# Recognition of gp17 by a nanobody

The target was gp17, a tail completion protein from Pseudoalteromonas, or possibly one domain of it.

Target sequence: MINTAVTQILYQLSDEVYEREVPSNAILPALCYRPVTDRPNETLDLTGYREARYQISAVATNSTEAAALAKQLRNHLKHLAGAFEGINISLIKEENTTPDFSGDPNVYRSIIDFTFYYGEQP

Starting nanobody: QVQLQQSGGGLVQAGGSLRLSCAASGRTDGYPTMGWFRQAPGKEREFVGGINWLLGTTTYADSVRGRFTISRDDAKATVYLQMNSLKPEDTAVYYCATGLPFRISDDEGKYDIWGQGTQVTVSS

Predicted starting complex, target first:
């Protein structure tokens, strides 16, 4: 499952990893992920290659910390390839950043979309 | 692939100072933390201190707080351990290490890449 591979990768960076939302009592800084789509790669469908889009947030108590964790996340993922939980990740592509519209003055988020290009290990 | 090359070290009299260097090369941009550890003969390796490269924040073990200072030179991709007021009990092989976790940790298991080690000997 690609979701398990994404989780394994994020735990390399932080002990605080959450799906969908960071709980109000969570220890910060933390990483939060949300699956967006998971589609077959139409041009390479002969081998079962897929594309999974995730929204990943670096969440902290100040903007400097959120930006620093997000920078590390971007740097780590741009070079990442290989086997994770029975999944072969061939490429991770950064798609966009999303502004934090929450308005919570005590929580800062750096929000980045990534596409994971992957297949099952033989 | 990240490589760490250590330099500095040697023999010094008690009360003296030494500066250790740890130069990083290769793909370093995903590795935000650098830790310093030391191992005296017959003892477990212990945490000395660490730095988060992206934030510039530092943490120190109680045994060295106030005497040791960690700093960085971003242009050289080098982290320094300045050791002042050295004591004979500071005698050890000193290692720098880097890892993927964003937070500085005293757990050596959180660090994947290690320098070769450098001997520091403090004589009375």
């Amino acid at each position: 499952m690609i979701n398990t591979a994404v989780t394994q990768i994020l735990y390399q960076l932080s002990d605080e990893v959450y799906e969908r939302e960071v709980p109000s009592n969570a220890i910060l800084p933390a990483l939060c992920y949300r699956p967006v789509t998971d589609r077959p790669n139409e041009t390479l469908d002969l081998t079962g290659y897929r594309e999974a889009r995730y929204q990943i947030s670096a969440v902290a108590t100040n903007s400097t910390e959120a930006a620093a964790l997000a920078k590390q996340l971007r740097n780590h993922l741009k070079h990442l390839a290989g086997a994770f939980e029975g999944i072969n990740i061939s490429l991770i592509k950064e798609e966009n950043t999303t502004p934090d519209f929450s308005g919570d003055p005590n929580v800062y988020r750096s929000i980045i979309d990534f596409t994971f290009y992957y297949g099952e290990q033989p | 692939q990240v490589q760490l090359q250590q330099s500095g070290g040697g023999l010094v009299q008690a009360g003296g100072s030494l500066r250790l260097s740890c130069a990083a090369s290769g793909r370093t941009d995903g590795y935000p933390t650098m830790g310093w550890f030391r191992q005296a003969p017959g003892k477990e390796r212990e945490f000395v201190g660490g730095i988060n490269w992206l934030l510039g924040t530092t943490t120190y073990a109680d045994s060295v707080r106030g005497r040791f200072t960690i700093s960085r030179d971003d242009a050289k991709a080098t982290v320094y351990l300045q050791m002042n007021s050295l004591k004979p009990e500071d005698t050890a092989v000193y290692y720098c290490a880097t890892g993927l976790p964003f937070r500085i940790s005293d757990d050596e298991g959180k660090y994947d890449i290690w320098g070769q080690g450098t001997q520091v000997t403090v004589s009375s």

The site comprised target helix residues Y11 to L13, a helical face running from T64 to H79, and loop residues S14, D15, I27 and P29. Nanobody numbering is sequential along the chain. All structures, and all judgments of whether binding rose, fell or held, were computed rather than measured. Each design was compared with the parent sequence, the best obtained up to that point.

## 1. W53->T

Binder W53, in CDR2, had no persistent target contact. Given W53->T, the model expected improved binding, and this design became the parent sequence. T53 made no persistent contact either, so the contacts did not explain the gain.

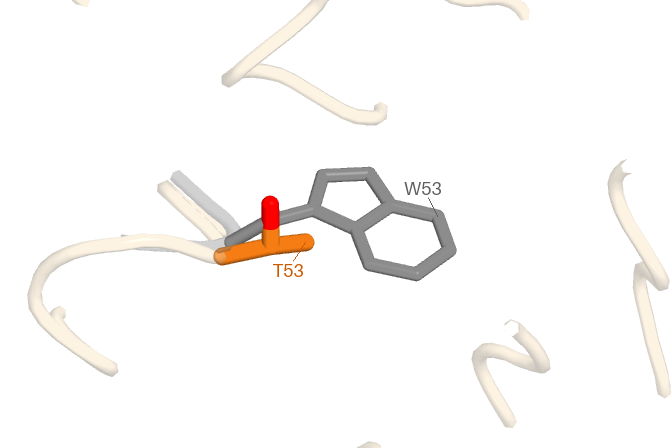
W53->T, with no target residue near enough to draw; close-ups show old side chains in gray, new ones in orange and target residues in blue. Only one of the repeated predictions is pictured each time, with dashes for its possible hydrogen bonds; a bond that most other predictions lack is treated as absent in the text.

## 2. R103->P and K110->M

In CDR3, binder R103 grazed target I27, L28 and P29, while K110 formed a salt bridge with target D15. With both replaced, the nanobody was predicted to be a far looser binder than the parent sequence. It could not be placed reliably on the target. Methionine cannot form the salt bridge, and proline may have distorted the loop.

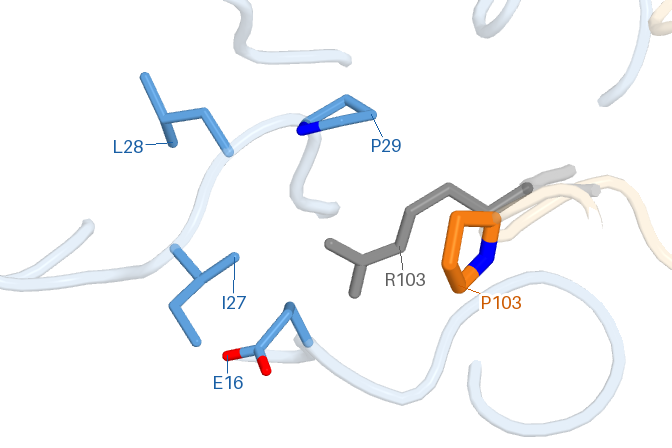
R103->P, superimposed on the parent's pose, beside target E16, I27, L28 and P29.

## 3. L100->F and F102->L

Binder L100 lay against target Q12 and H76, with a backbone hydrogen bond to Q72. Its CDR3 neighbor F102 paired backbones with target L13 and nestled among P29, E65, A68 and L69. The computed verdict on exchanging them was greatly reduced binding. No dependable binding mode emerged, suggesting that shape mattered as well as hydrophobicity.

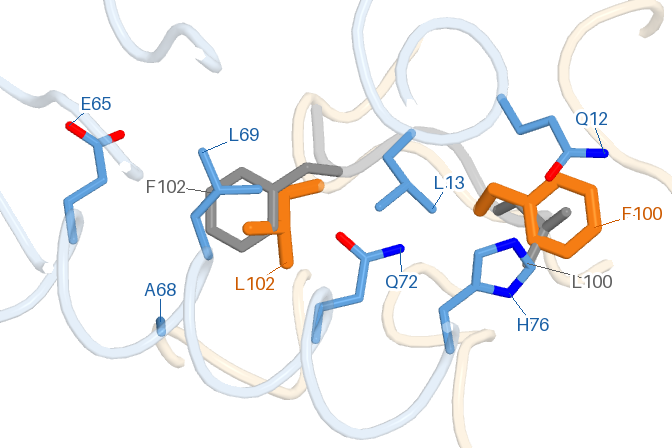
L100->F and F102->L, superimposed on the parent's pose, near target Q12, L13, L69 and H76.

## 4. D29->S and P101->K

Binder D29, in CDR1, rested on target N75, hydrogen-bonded to it through the backbone and formed a salt bridge with K78. Binder P101, in CDR3, only brushed target Q12 and L13. When modeled, the substitutions appeared to leave binding essentially unaffected, and neither was kept.

S29 retained the N75 contacts but not the salt bridge. K101 gained a salt bridge with target D15 and a hydrogen bond to the Y11 backbone. Gain and loss may have canceled, or both may have been minor.

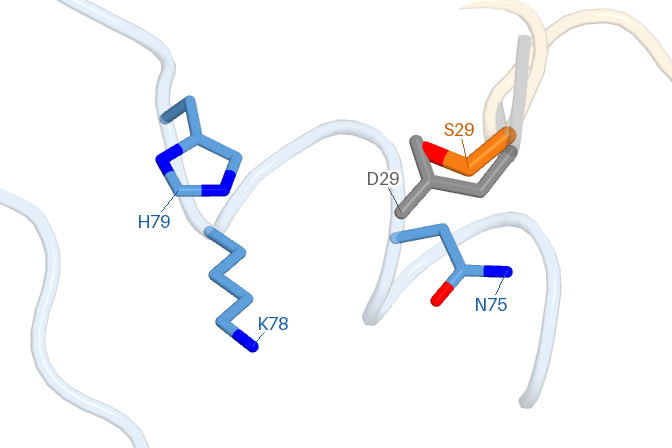
D29->S beside target N75, K78 and H79.

## 5. D29->S and L55->I

Binder D29 engaged target N75 and K78, while L55, in CDR2, covered target T64, E65 and A68. Given these substitutions, the model expected sharply diminished binding.

S29 kept only its packing on N75, and I55 scarcely reached the patch leucine had covered. Binder R27 also lost target H79, and L54 lost K71 and Q72. Since design 4 had tolerated S29, isoleucine's branching near the backbone was the likelier cause, although it was never tested alone.

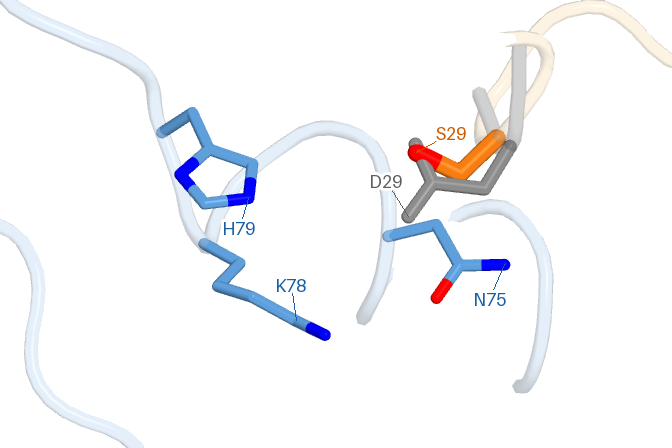
D29->S with target N75, K78 and H79.

## 6. L100->R and R103->K

Binder L100 packed against target Q12 and H76, and R103 lightly touched the target's I27 to P29 loop. The resulting design was a much looser binder than the parent sequence, by prediction.

R100 kept the backbone bond to Q72 and hydrogen-bonded to H76, but lost leucine's packing. K103 had no lasting contact, and binder D29 lost its hydrogen bond to N75. A polar bond was probably poor compensation for nonpolar fit.

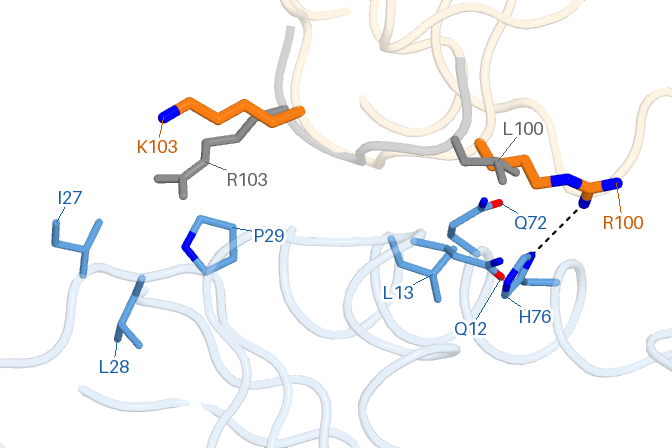
L100->R and R103->K near target Q12, H76, I27 and P29.

## 7. D29->E and G30->A

In CDR1, binder D29 contacted target N75 and K78, while G30 offered only a backbone hydrogen bond to target Q72. The predicted verdict was improved binding, and both substitutions entered the parent sequence.

E29 held the N75 contacts without the K78 salt bridge. A30 kept the Q72 bond and added packing against N75 and H76, while binder L100 reached target L13. Alanine's methyl group plausibly filled a small gap, though neither substitution was isolated.

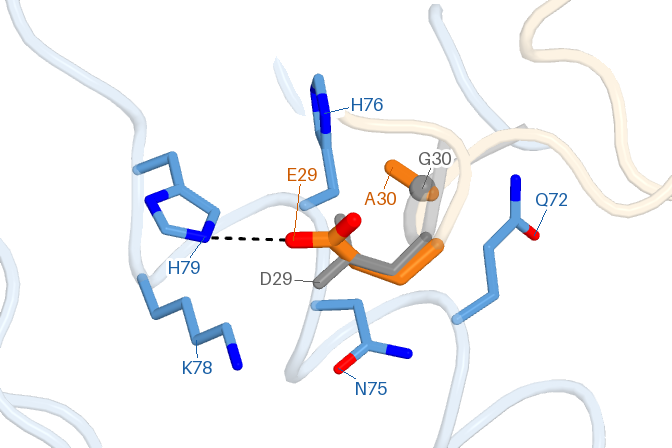
D29->E and G30->A beside target Q72, N75, H76 and K78.

## 8. M34->V

Binder M34, in CDR1, had no stable contact with gp17. In the model, M34->V appeared to leave binding about the same, and it was not adopted. V34 likewise stayed off the interface, which probably explained the indifference.

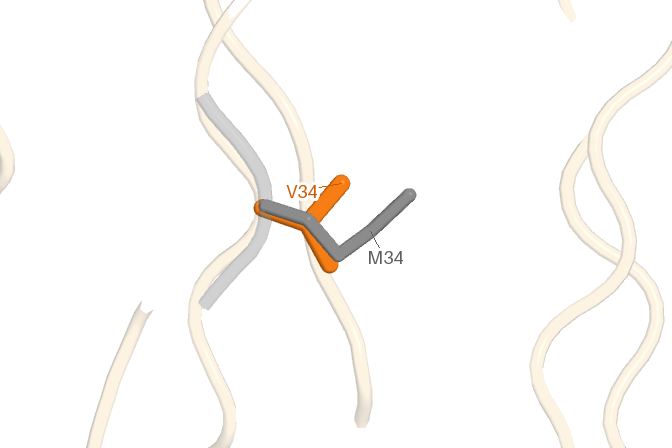
M34->V, with no target residue close enough to draw.

## 9. L100->H

Binder L100 now sat against target Q12, L13 and H76. Given histidine there, the model expected greatly diminished binding.

H100 preserved the Q72 backbone bond and the H76 contact but lost Q12 and L13, and binder A30 came away from target N75 and H76. A flat, polar ring apparently fitted this space less well than a branched aliphatic chain.

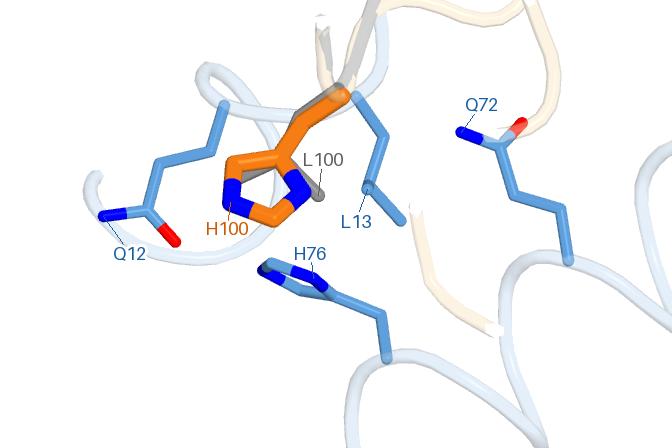
L100->H among target Q12, L13, Q72 and H76.

## 10. P32->V, P101->K and D112->L

Binder P32, in CDR1, leaned on target Q72. In CDR3, P101 skimmed target Q12 and L13, and D112 had no steady partner on the target. This design was computed to bind more tightly than the parent sequence and replaced it.

V32 maintained the Q72 packing, L112 remained out of contact, and binder E29 lost its hydrogen bond to N75. K101 again engaged the Y11 backbone and D15. That charge pairing was a plausible contributor, but design 4 had contained it without a net gain, so the credit remained shared.

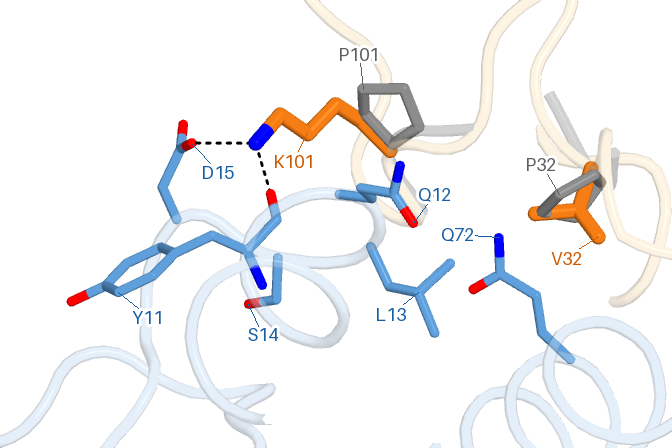
P101->K and P32->V with target Y11, D15 and Q72.

## 11. L55->P, L100->F and F102->K

Binder L55 covered target T64, E65 and A68, L100 met Q12 and H76, and F102 lay beside P29 and L69. The computed verdict on replacing them all was severely reduced binding. The complex had no trustworthy predicted arrangement. Proline's constraint, phenylalanine's bulk and a charge in a largely nonpolar pocket could each have contributed.

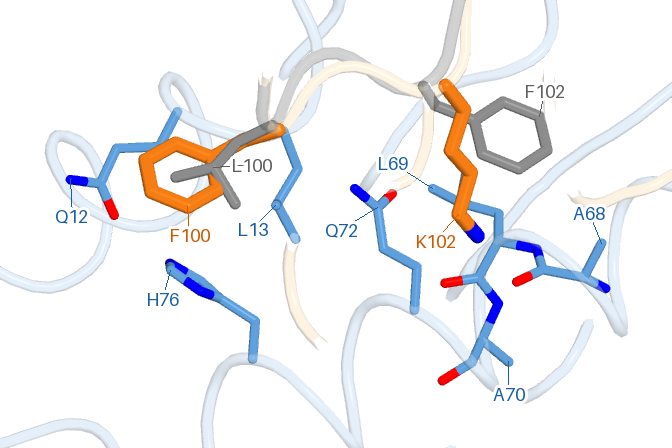
L100->F and F102->K, superimposed on the parent's pose, near target Q12, L13, L69 and H76.

## 12. R27->S and V32->Q

In CDR1, binder R27 lay on target H79 and V32 on target Q72. When modeled, this pair appeared to impair binding, and it was set aside.

Neither new side chain held a contact. Binder E29 gained a backbone bond to N75 and a salt bridge with K78, and F102 reached Q72, but these evidently did not offset the lost packing.

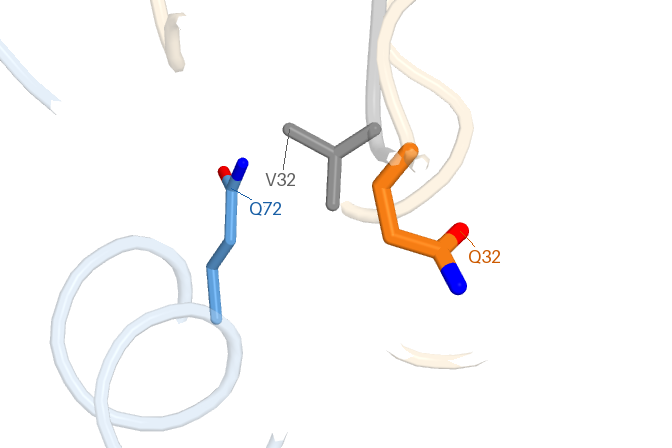
V32->Q beside target Q72.

## 13. R27->N, A30->L and L54->E

Binder R27 touched target H79, A30 met Q72 and H76, and L54, in CDR2, lay across A68, K71 and Q72. Given all three substitutions, the model expected far weaker binding.

N27 and E54 made no lasting contacts, and L30 turned up at target E65 and A68. Binder V32 lost Q72, and L100 lost H76. Leucine may have been too large for alanine's niche and shifted the nanobody, while glutamate removed a nonpolar contact.

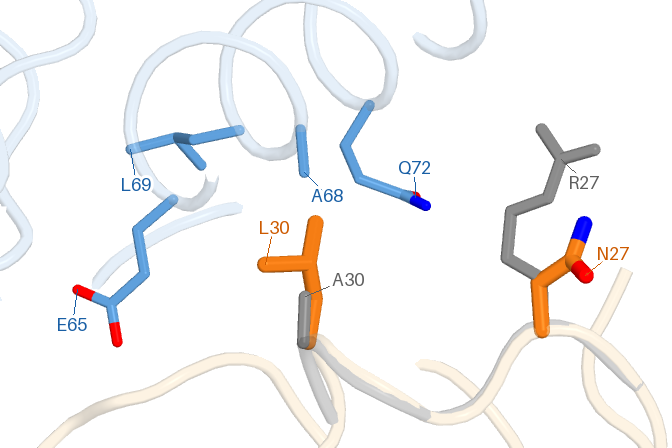
A30->L and R27->N, with the parent superimposed on the new pose, near target E65, A68, L69 and Q72.

## 14. R27->Q and L100->S

Binder R27 rested on target H79, and L100 on Q12 and H76. The variant was predicted to be a much looser binder than the parent sequence.

Q27 lost the H79 contact. S100 kept the Q72 backbone bond and hydrogen-bonded to the Q12 backbone, and binder K101 reached target S14. As in design 6, a new hydrogen bond seemed unable to replace leucine's packing, although the loss of R27 may also have counted.

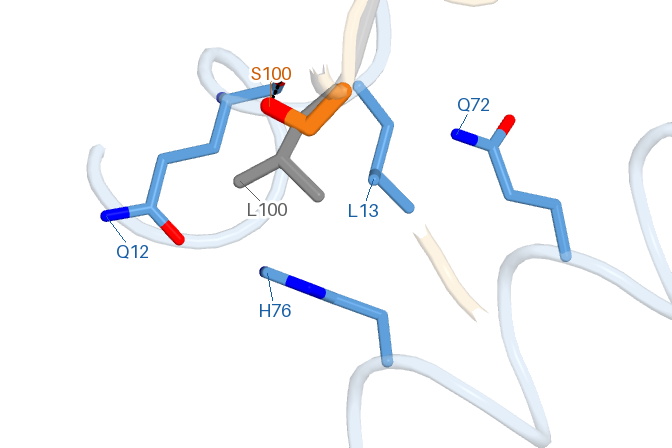
L100->S among target Q12, L13, Q72 and H76.

## 15. F102->L

Binder F102 paired backbones with target L13 and filled the space between P29, E65, A68 and L69. The computed verdict on F102->L alone was greatly reduced binding.

L102 touched only L69 and lost the backbone pairing. Binder L54 also lost target Q72, and L55 lost T64. The larger aromatic ring therefore seemed to anchor CDR3 and help seat CDR2.

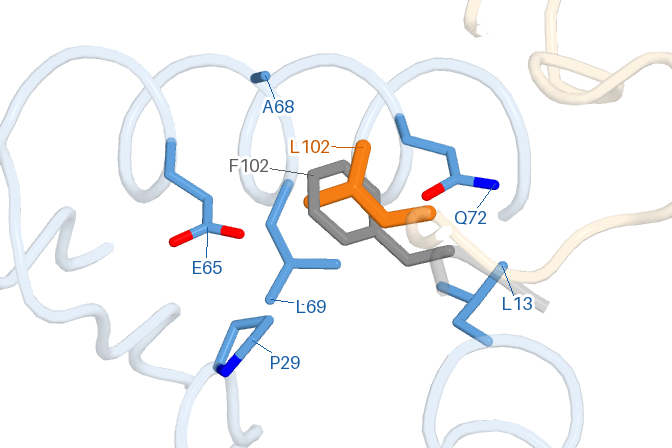
F102->L among target L13, P29, E65, A68, L69 and Q72.

## What gp17 asked of a binder

Design 10 was the best overall, carrying D29->E, G30->A, P32->V, W53->T, P101->K and D112->L. Its interface was modeled with confidence, and its predicted binding was far better than that of the starting nanobody.

Final sequence: QVQLQQSGGGLVQAGGSLRLSCAASGRTEAYVTMGWFRQAPGKEREFVGGINTLLGTTTYADSVRGRFTISRDDAKATVYLQMNSLKPEDTAVYYCATGLKFRISDDEGKYLIWGQGTQVTVSS

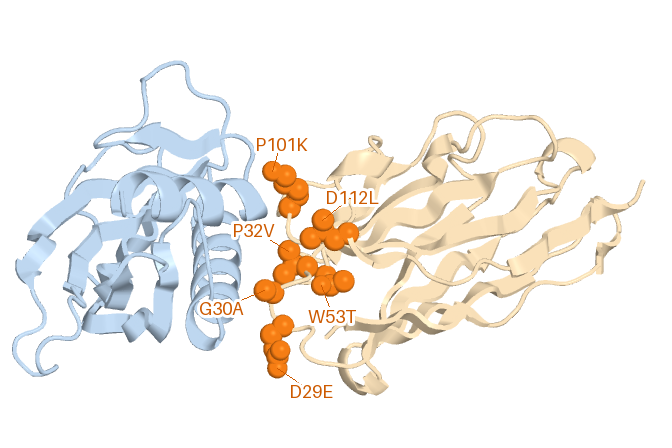
The final complex, with the target pale blue, the binder pale orange and side chains that differ from the start as orange spheres.

The predictions most clearly favored two CDR3 anchors: phenylalanine at binder position 102, against target P29, E65, A68 and L69, and leucine at 100, against Q12 and H76. Backbone bonds to target L13 and Q72 accompanied this packing.

Evidence from combined substitutions also favored binder leucines 54 and 55 along the target helix from T64 to Q72, a small alanine at 30, a compact nonpolar residue at 32 and arginine at 27 over target H79. Lysines 101 and 110 complemented target D15, whereas the salt bridge to K78 appeared dispensable. Threonine was preferred to tryptophan at binder position 53, for reasons the contacts did not reveal.

The models argued against shrinking F102, changing the shape of L55 or L100, enlarging A30 and trading close nonpolar packing for extra polar bonds.